The target was the endoribonuclease YbeY from Candidatus Kaiserbacteria bacterium.

Target sequence: MKGLTIRNLTRQAVLGSLFVKASKKILPSWEVSLVFIGEVRAKRLNKELRGKTYTPNVLSYALNEKHGEIFICPKSAEKQASEFGLSLRDFMLLLFIHGLLHLKGYRHGTTMERYERKVLTQIVGT

Starting minibinder sequence: MTEEELLREAREKYPGPFFVEFFKEKLERLKSSGSSSGLSISEIFRKALSELIKKIQKNIDDWQI

Computed backbone of the complex, before any changes:
Amino acid sequence: MKGLTIRNLTRQAVLGSLFVKASKKILPSWEVSLVFIGEVRAKRLNKELRGKTYTPNVLSYALNEKHGEIFICPKSAEKQASEFGLSLRDFMLLLFIHGLLHLKGYRHGTTMERYERKVLTQIVGT
Amino acid sequence: MTEEELLREAREKYPGPFFVEFFKEKLERLKSSGSSSGLSISEIFRKALSELIKKIQKNIDDWQI
Repeated sequence: MKGLTIRNLTRQAVLGSLFVKASKKILPSWEVSLVFIGEVRAKRLNKELRGKTYTPNVLSYALNEKHGEIFICPKSAEKQASEFGLSLRDFMLLLFIHGLLHLKGYRHGTTMERYERKVLTQIVGT
Repeated sequence: MTEEELLREAREKYPGPFFVEFFKEKLERLKSSGSSSGLSISEIFRKALSELIKKIQKNIDDWQI
């Protein structure tokens, strides 16, 4: 059973259909969980799992070659969305796409950045 | 602490549903393993948690912009 499971532990309203489209496009054969978390929990996870002290926008990791988890912090994302010229909705989708490409095996760089933007445009248009 | 209490604490700290599923799997494997002979339930929990976190640390990523 392939698919995306969404869990929202925040008060931020989210439109799940966009994330489902992204997950099917990039990792159609995986089971992925997407969890929206608050700033306190995001900072704690970053410290516990990576030893870092800042509040992340997104965290992603694989549990095996078929299962991945992606966490997004809407409050942290909201602070940076305008810097990218994106609404909060579109910026959170970009962060999710980033997490998916990492699970797929992409490394940070221009190739990954181009593909992130390509997929974002395909899903939301303009 | 009881097993139930330890699991509840782990779910609070690690809200990923697959994290919890894989943690439970590792926990059951360690409880049935000879390598865990003589360990308390708390020590087996910490060992299972440590093993899972080490696996995750090999690939966890963020995006700070």

All structures and binding outcomes described here were predicted by computation, not measured.

The first candidate, P15Y with D61L, underperformed the starting design in silico. The binder's loop residue Pro15 had rested against Arg41, Leu45 and Phe71 of the target, and of these tyrosine kept only Arg41. In the binder's C-terminal loop, Leu61 preserved the backbone hydrogen bond to target Ser60 but lost the aspartate's bond to His108. Either loss may have contributed, and neither mutation was kept.

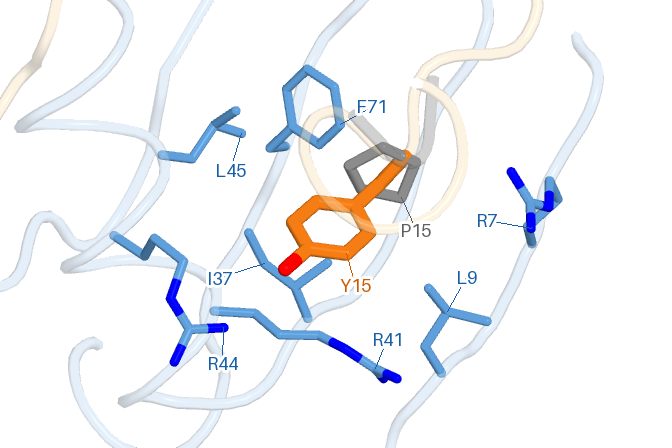
P15Y near target Arg7, Arg41, Leu45 and Phe71, with the old side chain gray, the new one orange and target residues blue. Dashes in these pictures mark polar contacts in a single prediction; the description keeps to bonds found in a majority of the models.

Combining F22M with D61Y left the prediction about level, so the starting design stayed. In the binder's second helix, Phe22 had lain across target Leu63, Asn64 and His67, whereas methionine reached only Leu63. Binder Tyr61 held the backbone bond to target Ser60 and gave up His108. The histidine bond therefore appeared dispensable here, although new contacts elsewhere may have compensated.

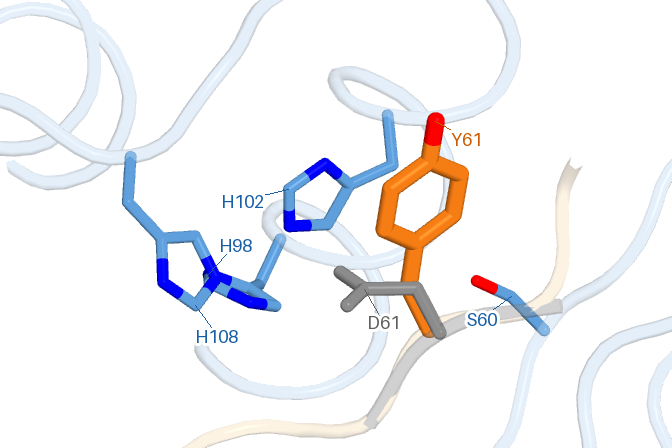
D61Y beside target Ser60, His98, His102 and His108.

I53L and D62M also made no appreciable difference in silico and were not retained. Leucine in the binder's third helix only grazed target Leu49, which isoleucine had engaged. Binder Asp62 had formed a salt bridge with target Arg50 and a hydrogen bond with Tyr54. Methionine lost these bonds but lay along both residues and reached Pro56 and Leu59, perhaps an even trade of polar for nonpolar contact.

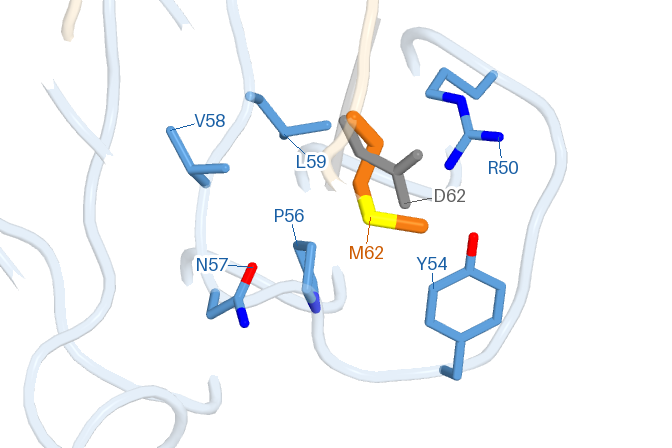
D62M among target Arg50, Tyr54, Pro56 and Leu59.

The candidate carrying P15M and G16H came out far behind the starting design in the prediction. Binder Met15 met target Leu9 but left Leu45 and Phe71. Next to it, histidine formed hydrogen bonds to target Tyr61 and Glu69, where glycine had made little contact. These gains did not rescue the design, possibly because rigid proline and flexible glycine together supported a loop shape that the replacements strained.

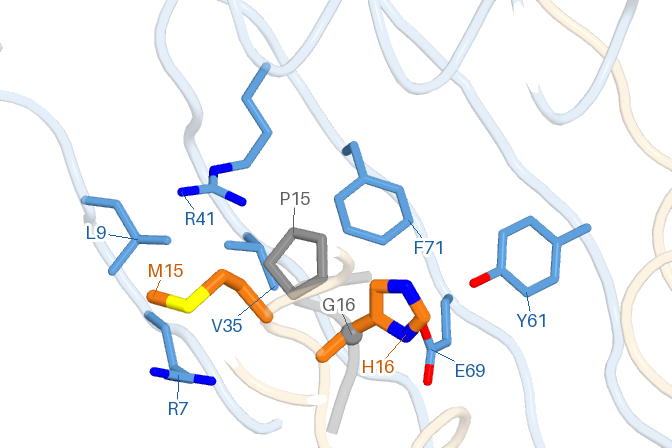
P15M and G16H with target Leu9, Arg41, Tyr61, Glu69 and Phe71.

With F22E and I56T, the binder was less likely to bind than the starting design, by the model. Glutamate found no stable partner where the phenyl ring had covered target Leu63, Asn64 and His67. In the third helix, threonine kept the isoleucine's contact with target Tyr61 but not Leu63. Both mutations thus withdrew hydrophobic side chains from the same leucine, a plausible cost.

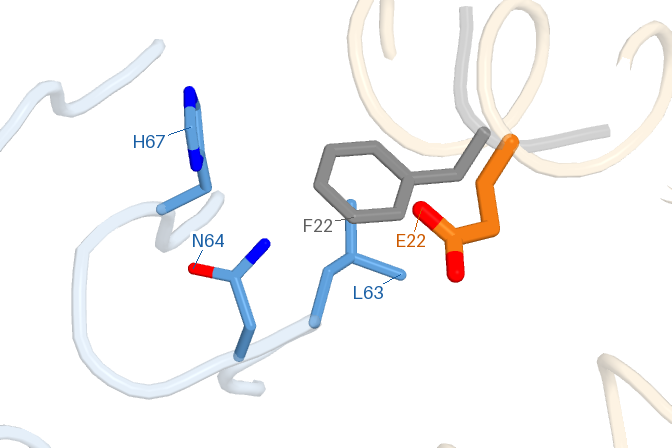
F22E opposite target Leu63, Asn64 and His67.

F19I together with I53V underperformed the starting design by a wide margin in silico. Binder position 19, in the second helix, kept its backbone hydrogen bond to target Glu69 and added packing against it, while Val53 scarcely reached target Leu49. Since a similar loss had been tolerated with Leu53, position 19 seemed the likelier cause, perhaps because β-branched isoleucine suited the helix poorly.

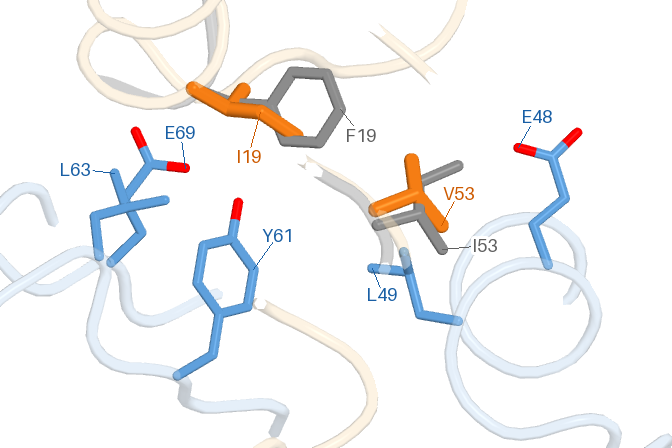
F19I and I53V near target Leu49, Tyr61, Leu63 and Glu69.

The pair F19M and N59Q came out behind the starting design in the prediction. Binder Met19 maintained the backbone bond to target Glu69. At the end of the third helix, glutamine reproduced the asparagine's contacts with target Tyr61, Ala62 and His102. Some interactions shifted elsewhere, but those at the mutated sites did not explain the result.

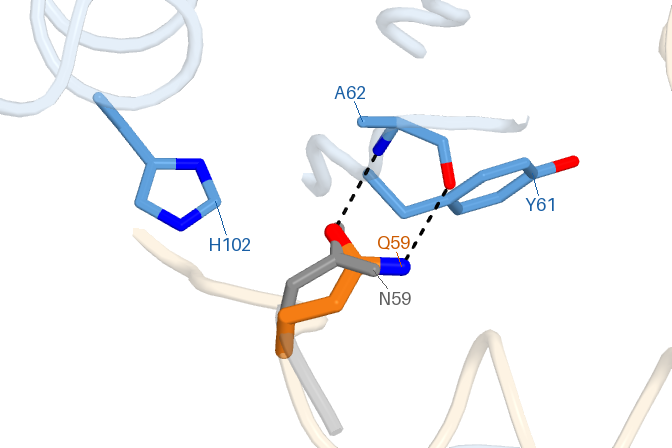
N59Q alongside target Tyr61, Ala62 and His102.

E12I with I56H made binding much less likely than for the starting design, by the model. In the binder's first helix, position 12 lost its backbone hydrogen bond to target Arg41. Binder His56 left target Tyr61 and bonded to the backbone of Leu63 and Asn64, while binder Lys55 lost its own bond to Leu63. A polar ring in place of isoleucine may have unseated this stretch of helix.

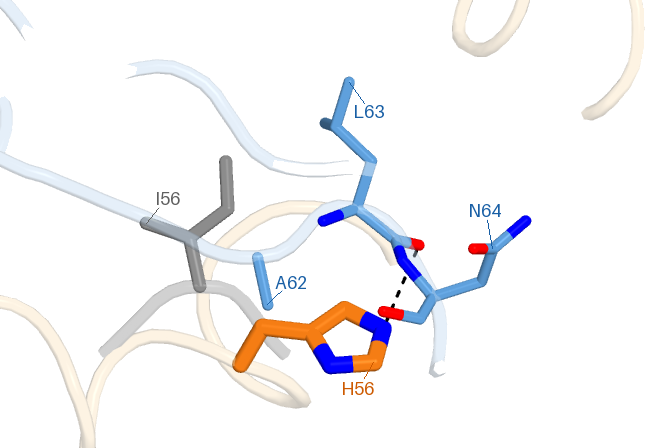
I56H near target Ala62, Leu63 and Asn64, with the old binder superimposed on the new pose.

The candidate with Y14F and I56V outperformed the starting design in silico and became the best design so far, carrying both mutations forward. Without its hydroxyl, the ring at binder loop position 14 moved from target Leu45 to Glu48 and Leu49. Binder Val56 kept target Tyr61 and exchanged Leu63 for Leu49, and binder Phe19 also met Tyr61. Closer hydrophobic packing around target Leu49 and Tyr61 may explain the gain, though neither mutation could be credited alone.

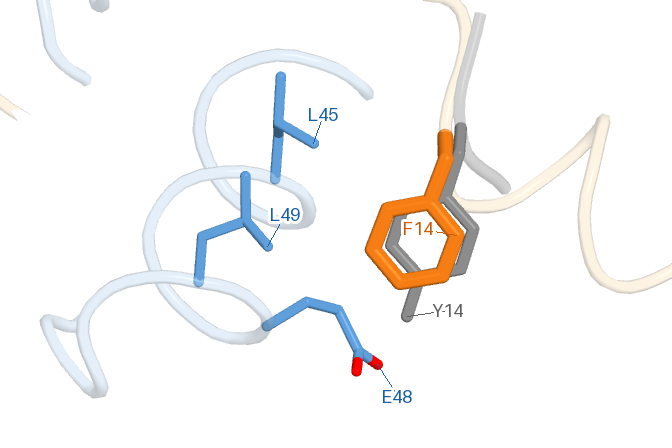
Y14F beside target Leu45, Glu48 and Leu49.

Applied to this new background, F14Y and P15Q came out behind in the prediction and were dropped. The restored tyrosine touched target Leu49 but not Glu48, and glutamine traded the proline's contacts with target Leu45 and Phe71 for Leu9 and Arg41. Tyrosine and methionine at binder position 15 had vacated the same nonpolar patch, suggesting that proline fitted it particularly well.

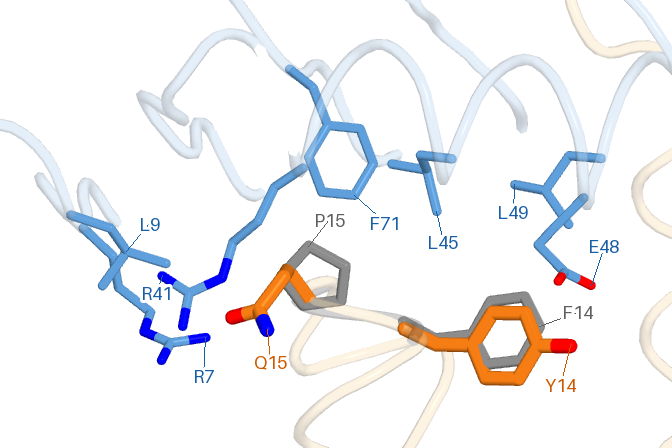
P15Q and F14Y among target Leu9, Arg41, Leu45, Leu49 and Phe71.

E12Y and F19M greatly underperformed the best design so far in silico. In that design, binder Glu12 formed salt bridges with target Arg41 and Arg44, whereas uncharged tyrosine kept only the backbone bond to Arg41. Binder Met19 retained target Tyr61 and Glu69 and added Leu49. The lost charge pairing may have mattered, but the setback also matched those of the earlier candidates lacking Phe19.

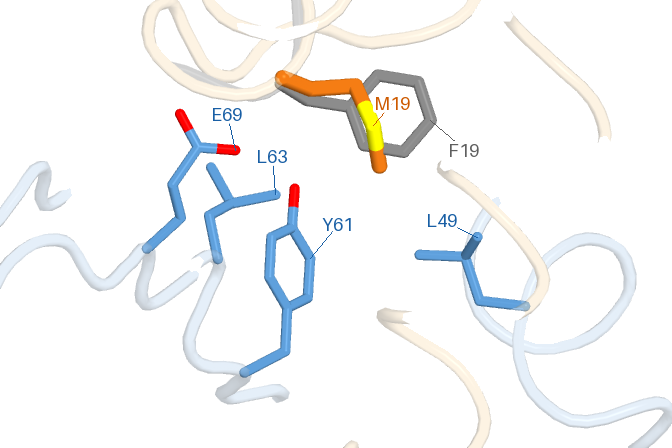
F19M with target Leu49, Tyr61, Leu63 and Glu69.

By the model, a binder bearing F22L and Q64E was less likely to bind than the best design so far. Leucine held target Leu63 but lost Asn64 and His67. Near the binder's C terminus, Gln64 had lacked a stable partner, and glutamate gained a salt bridge to target Arg50 and a hydrogen bond to Tyr54. Binder Asp62 already used these partners, so crowding of negative charges may have offset the new bonds.

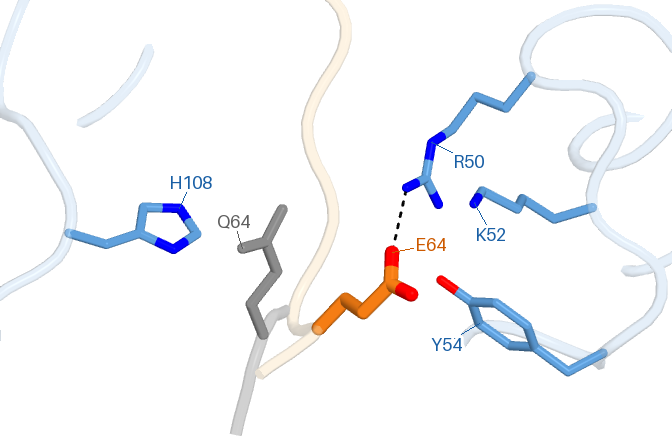
Q64E near target Arg50, Lys52, Tyr54 and His108.

E12M with P17A performed on a par with the best design so far in silico and was not adopted. Methionine lost the salt bridges to target Arg41 and Arg44 while keeping the backbone bond to Arg41. At the start of the second helix, alanine replaced the proline's packing against target Arg7 and Ser33 with backbone hydrogen bonds to Ser33 and Glu69. Either the salt bridges contributed little or the new bonds balanced their loss.

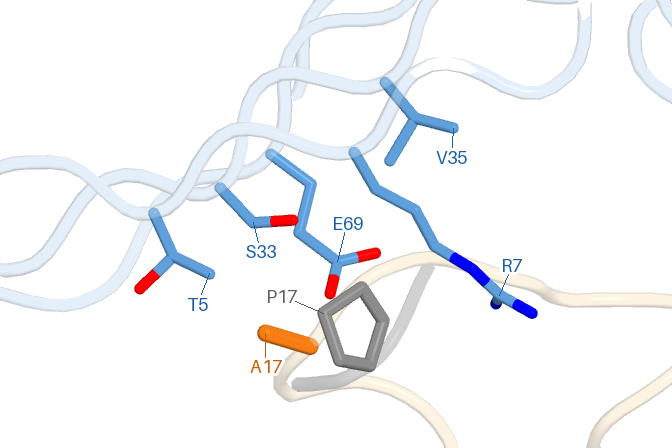
P17A beside target Arg7, Ser33 and Glu69.

The combination of V56W and D61T fell far behind the best design so far in the prediction. Tryptophan kept target Tyr61 but swapped Leu49 for Leu63, and binder Phe19 and Lys55 lost interactions with target Tyr61 and Leu63, respectively. Binder Thr61 retained the backbone bond to target Ser60 without the aspartate's bonds to His98 and His108. The large indole probably disturbed its neighbours, and the missing bonds may have added to the cost.

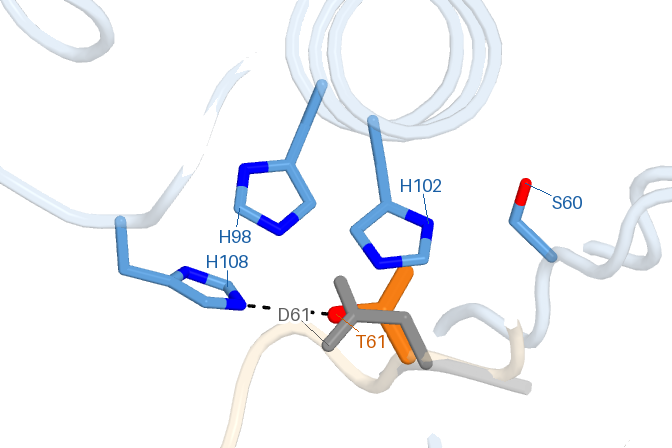
D61T among target Ser60, His98, His102 and His108.

F22I and D62E left the modelled likelihood of binding essentially unchanged, and the best design so far stood. Isoleucine, like methionine and leucine before it, touched only target Leu63, so an aromatic ring did not seem essential. Binder Glu62 preserved the aspartate's bonds to target Arg50 and Tyr54, and its longer chain reached Pro56 and Leu59 without evident net benefit.

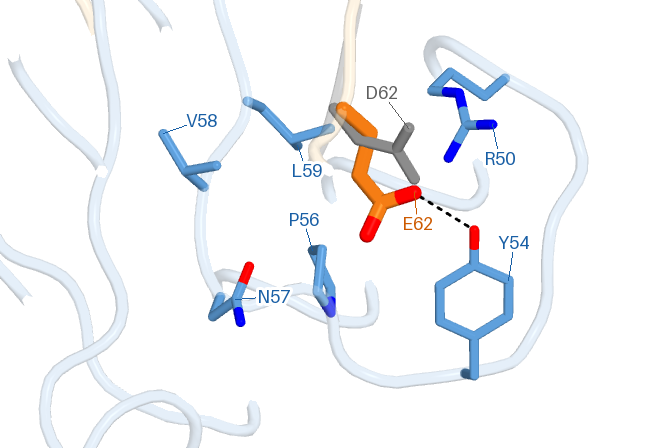
D62E alongside target Arg50, Tyr54, Pro56 and Leu59.

The candidate with K13R and I65Q came out ahead in the prediction, and both mutations entered the best design so far. Arginine in the first helix maintained the lysine's salt bridge to target Glu48. The binder's terminal isoleucine had leaned on target Phe84, whereas glutamine only brushed Gln80 and Phe84. Meanwhile, binder Trp63 gained target Asn57 and Phe91, and binder Gln57 settled against target Leu49. The benefit may thus have been indirect, and it could not be assigned to either mutation.

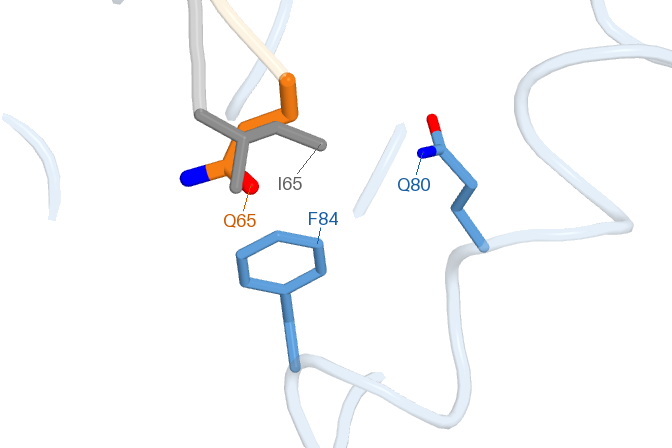
I65Q near target Gln80 and Phe84.

A10V with W63N roughly matched this updated design in silico and was not carried forward. Binder position 10, in the first helix, made no lasting target contact with either side chain. Tryptophan had occupied a largely hydrophobic site formed by target Asn57, Phe84, Phe91, Leu94, Leu95 and His98, while asparagine touched just Val58, Leu95 and His98. The contacts did not explain why so much packing could be given up.

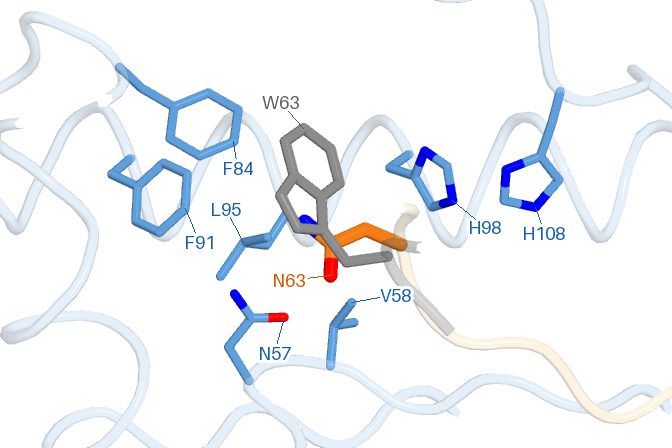
W63N with target Val58, Phe84, Phe91, Leu95 and His98.

I60Y and D61M underperformed the best design so far in silico. Just past the third helix, binder Ile60 had spanned target Leu49, Arg50 and Tyr61, but tyrosine kept only Arg50, and binder Ile53 and Val56 also parted from Leu49. Binder Met61 retained the backbone bond to target Ser60 but lost the bonds to His98 and His108. Looser packing around target Leu49 was a plausible cause, alongside these polar losses.

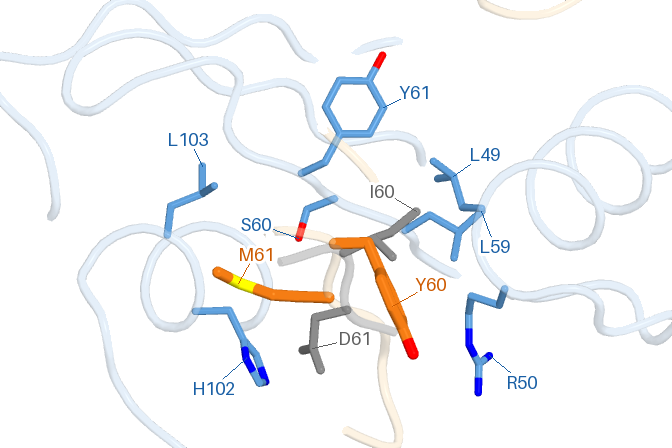
D61M and I60Y among target Leu49, Arg50, Ser60, Tyr61 and His102.

The best design overall carried K13R, Y14F, I56V and I65Q. By the model, it was more likely to bind than the starting design, and its interface was predicted with confidence.

Final sequence: MTEEELLREARERFPGPFFVEFFKEKLERLKSSGSSSGLSISEIFRKALSELIKKVQKNIDDWQQ

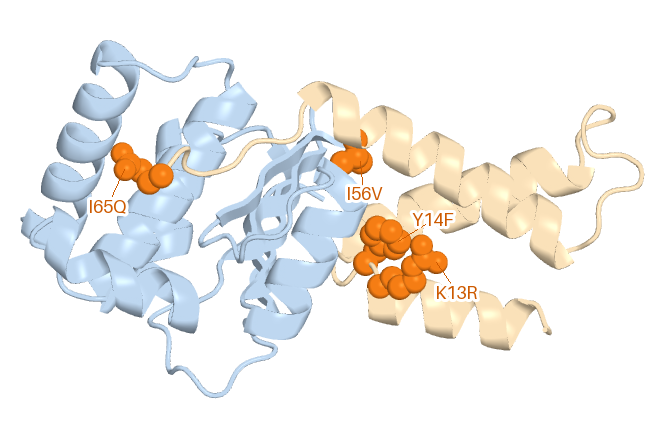
The final complex, with the target pale blue, the binder pale orange and side chains that differ from the start as orange spheres.

Taken together, the predictions favored hydrophobic coverage of target Leu45, Leu49, Tyr61 and Phe71. The binder supplied this with phenylalanines at 14 and 19, proline at 15, and compact aliphatic side chains at 56 and 60. At binder position 22, facing target Leu63, phenylalanine served, and methionine or isoleucine was tolerated. Around this core lay backbone hydrogen bonds to target Arg7, Ser60 and Glu69, a positive binder residue at 13 paired with target Glu48, and binder Asp61 bonded to target His98 and His108. That aspartate seemed preferred, although a candidate with tyrosine held level. The rest of the binder's tail was more permissive, accepting methionine or glutamate at 62, asparagine at 63 and glutamine at 65.

The predictions disfavored candidates that replaced binder Pro15 or Phe19, put a polar or bulky residue at 56, placed tyrosine at 60, or added a negative charge at 22 or 64. Because mutations came in pairs, these preferences remain inferences, best supported where they recurred, at positions 15, 19 and 56. New hydrogen bonds and salt bridges were not enough to put a candidate ahead when the hydrophobic core lost contact.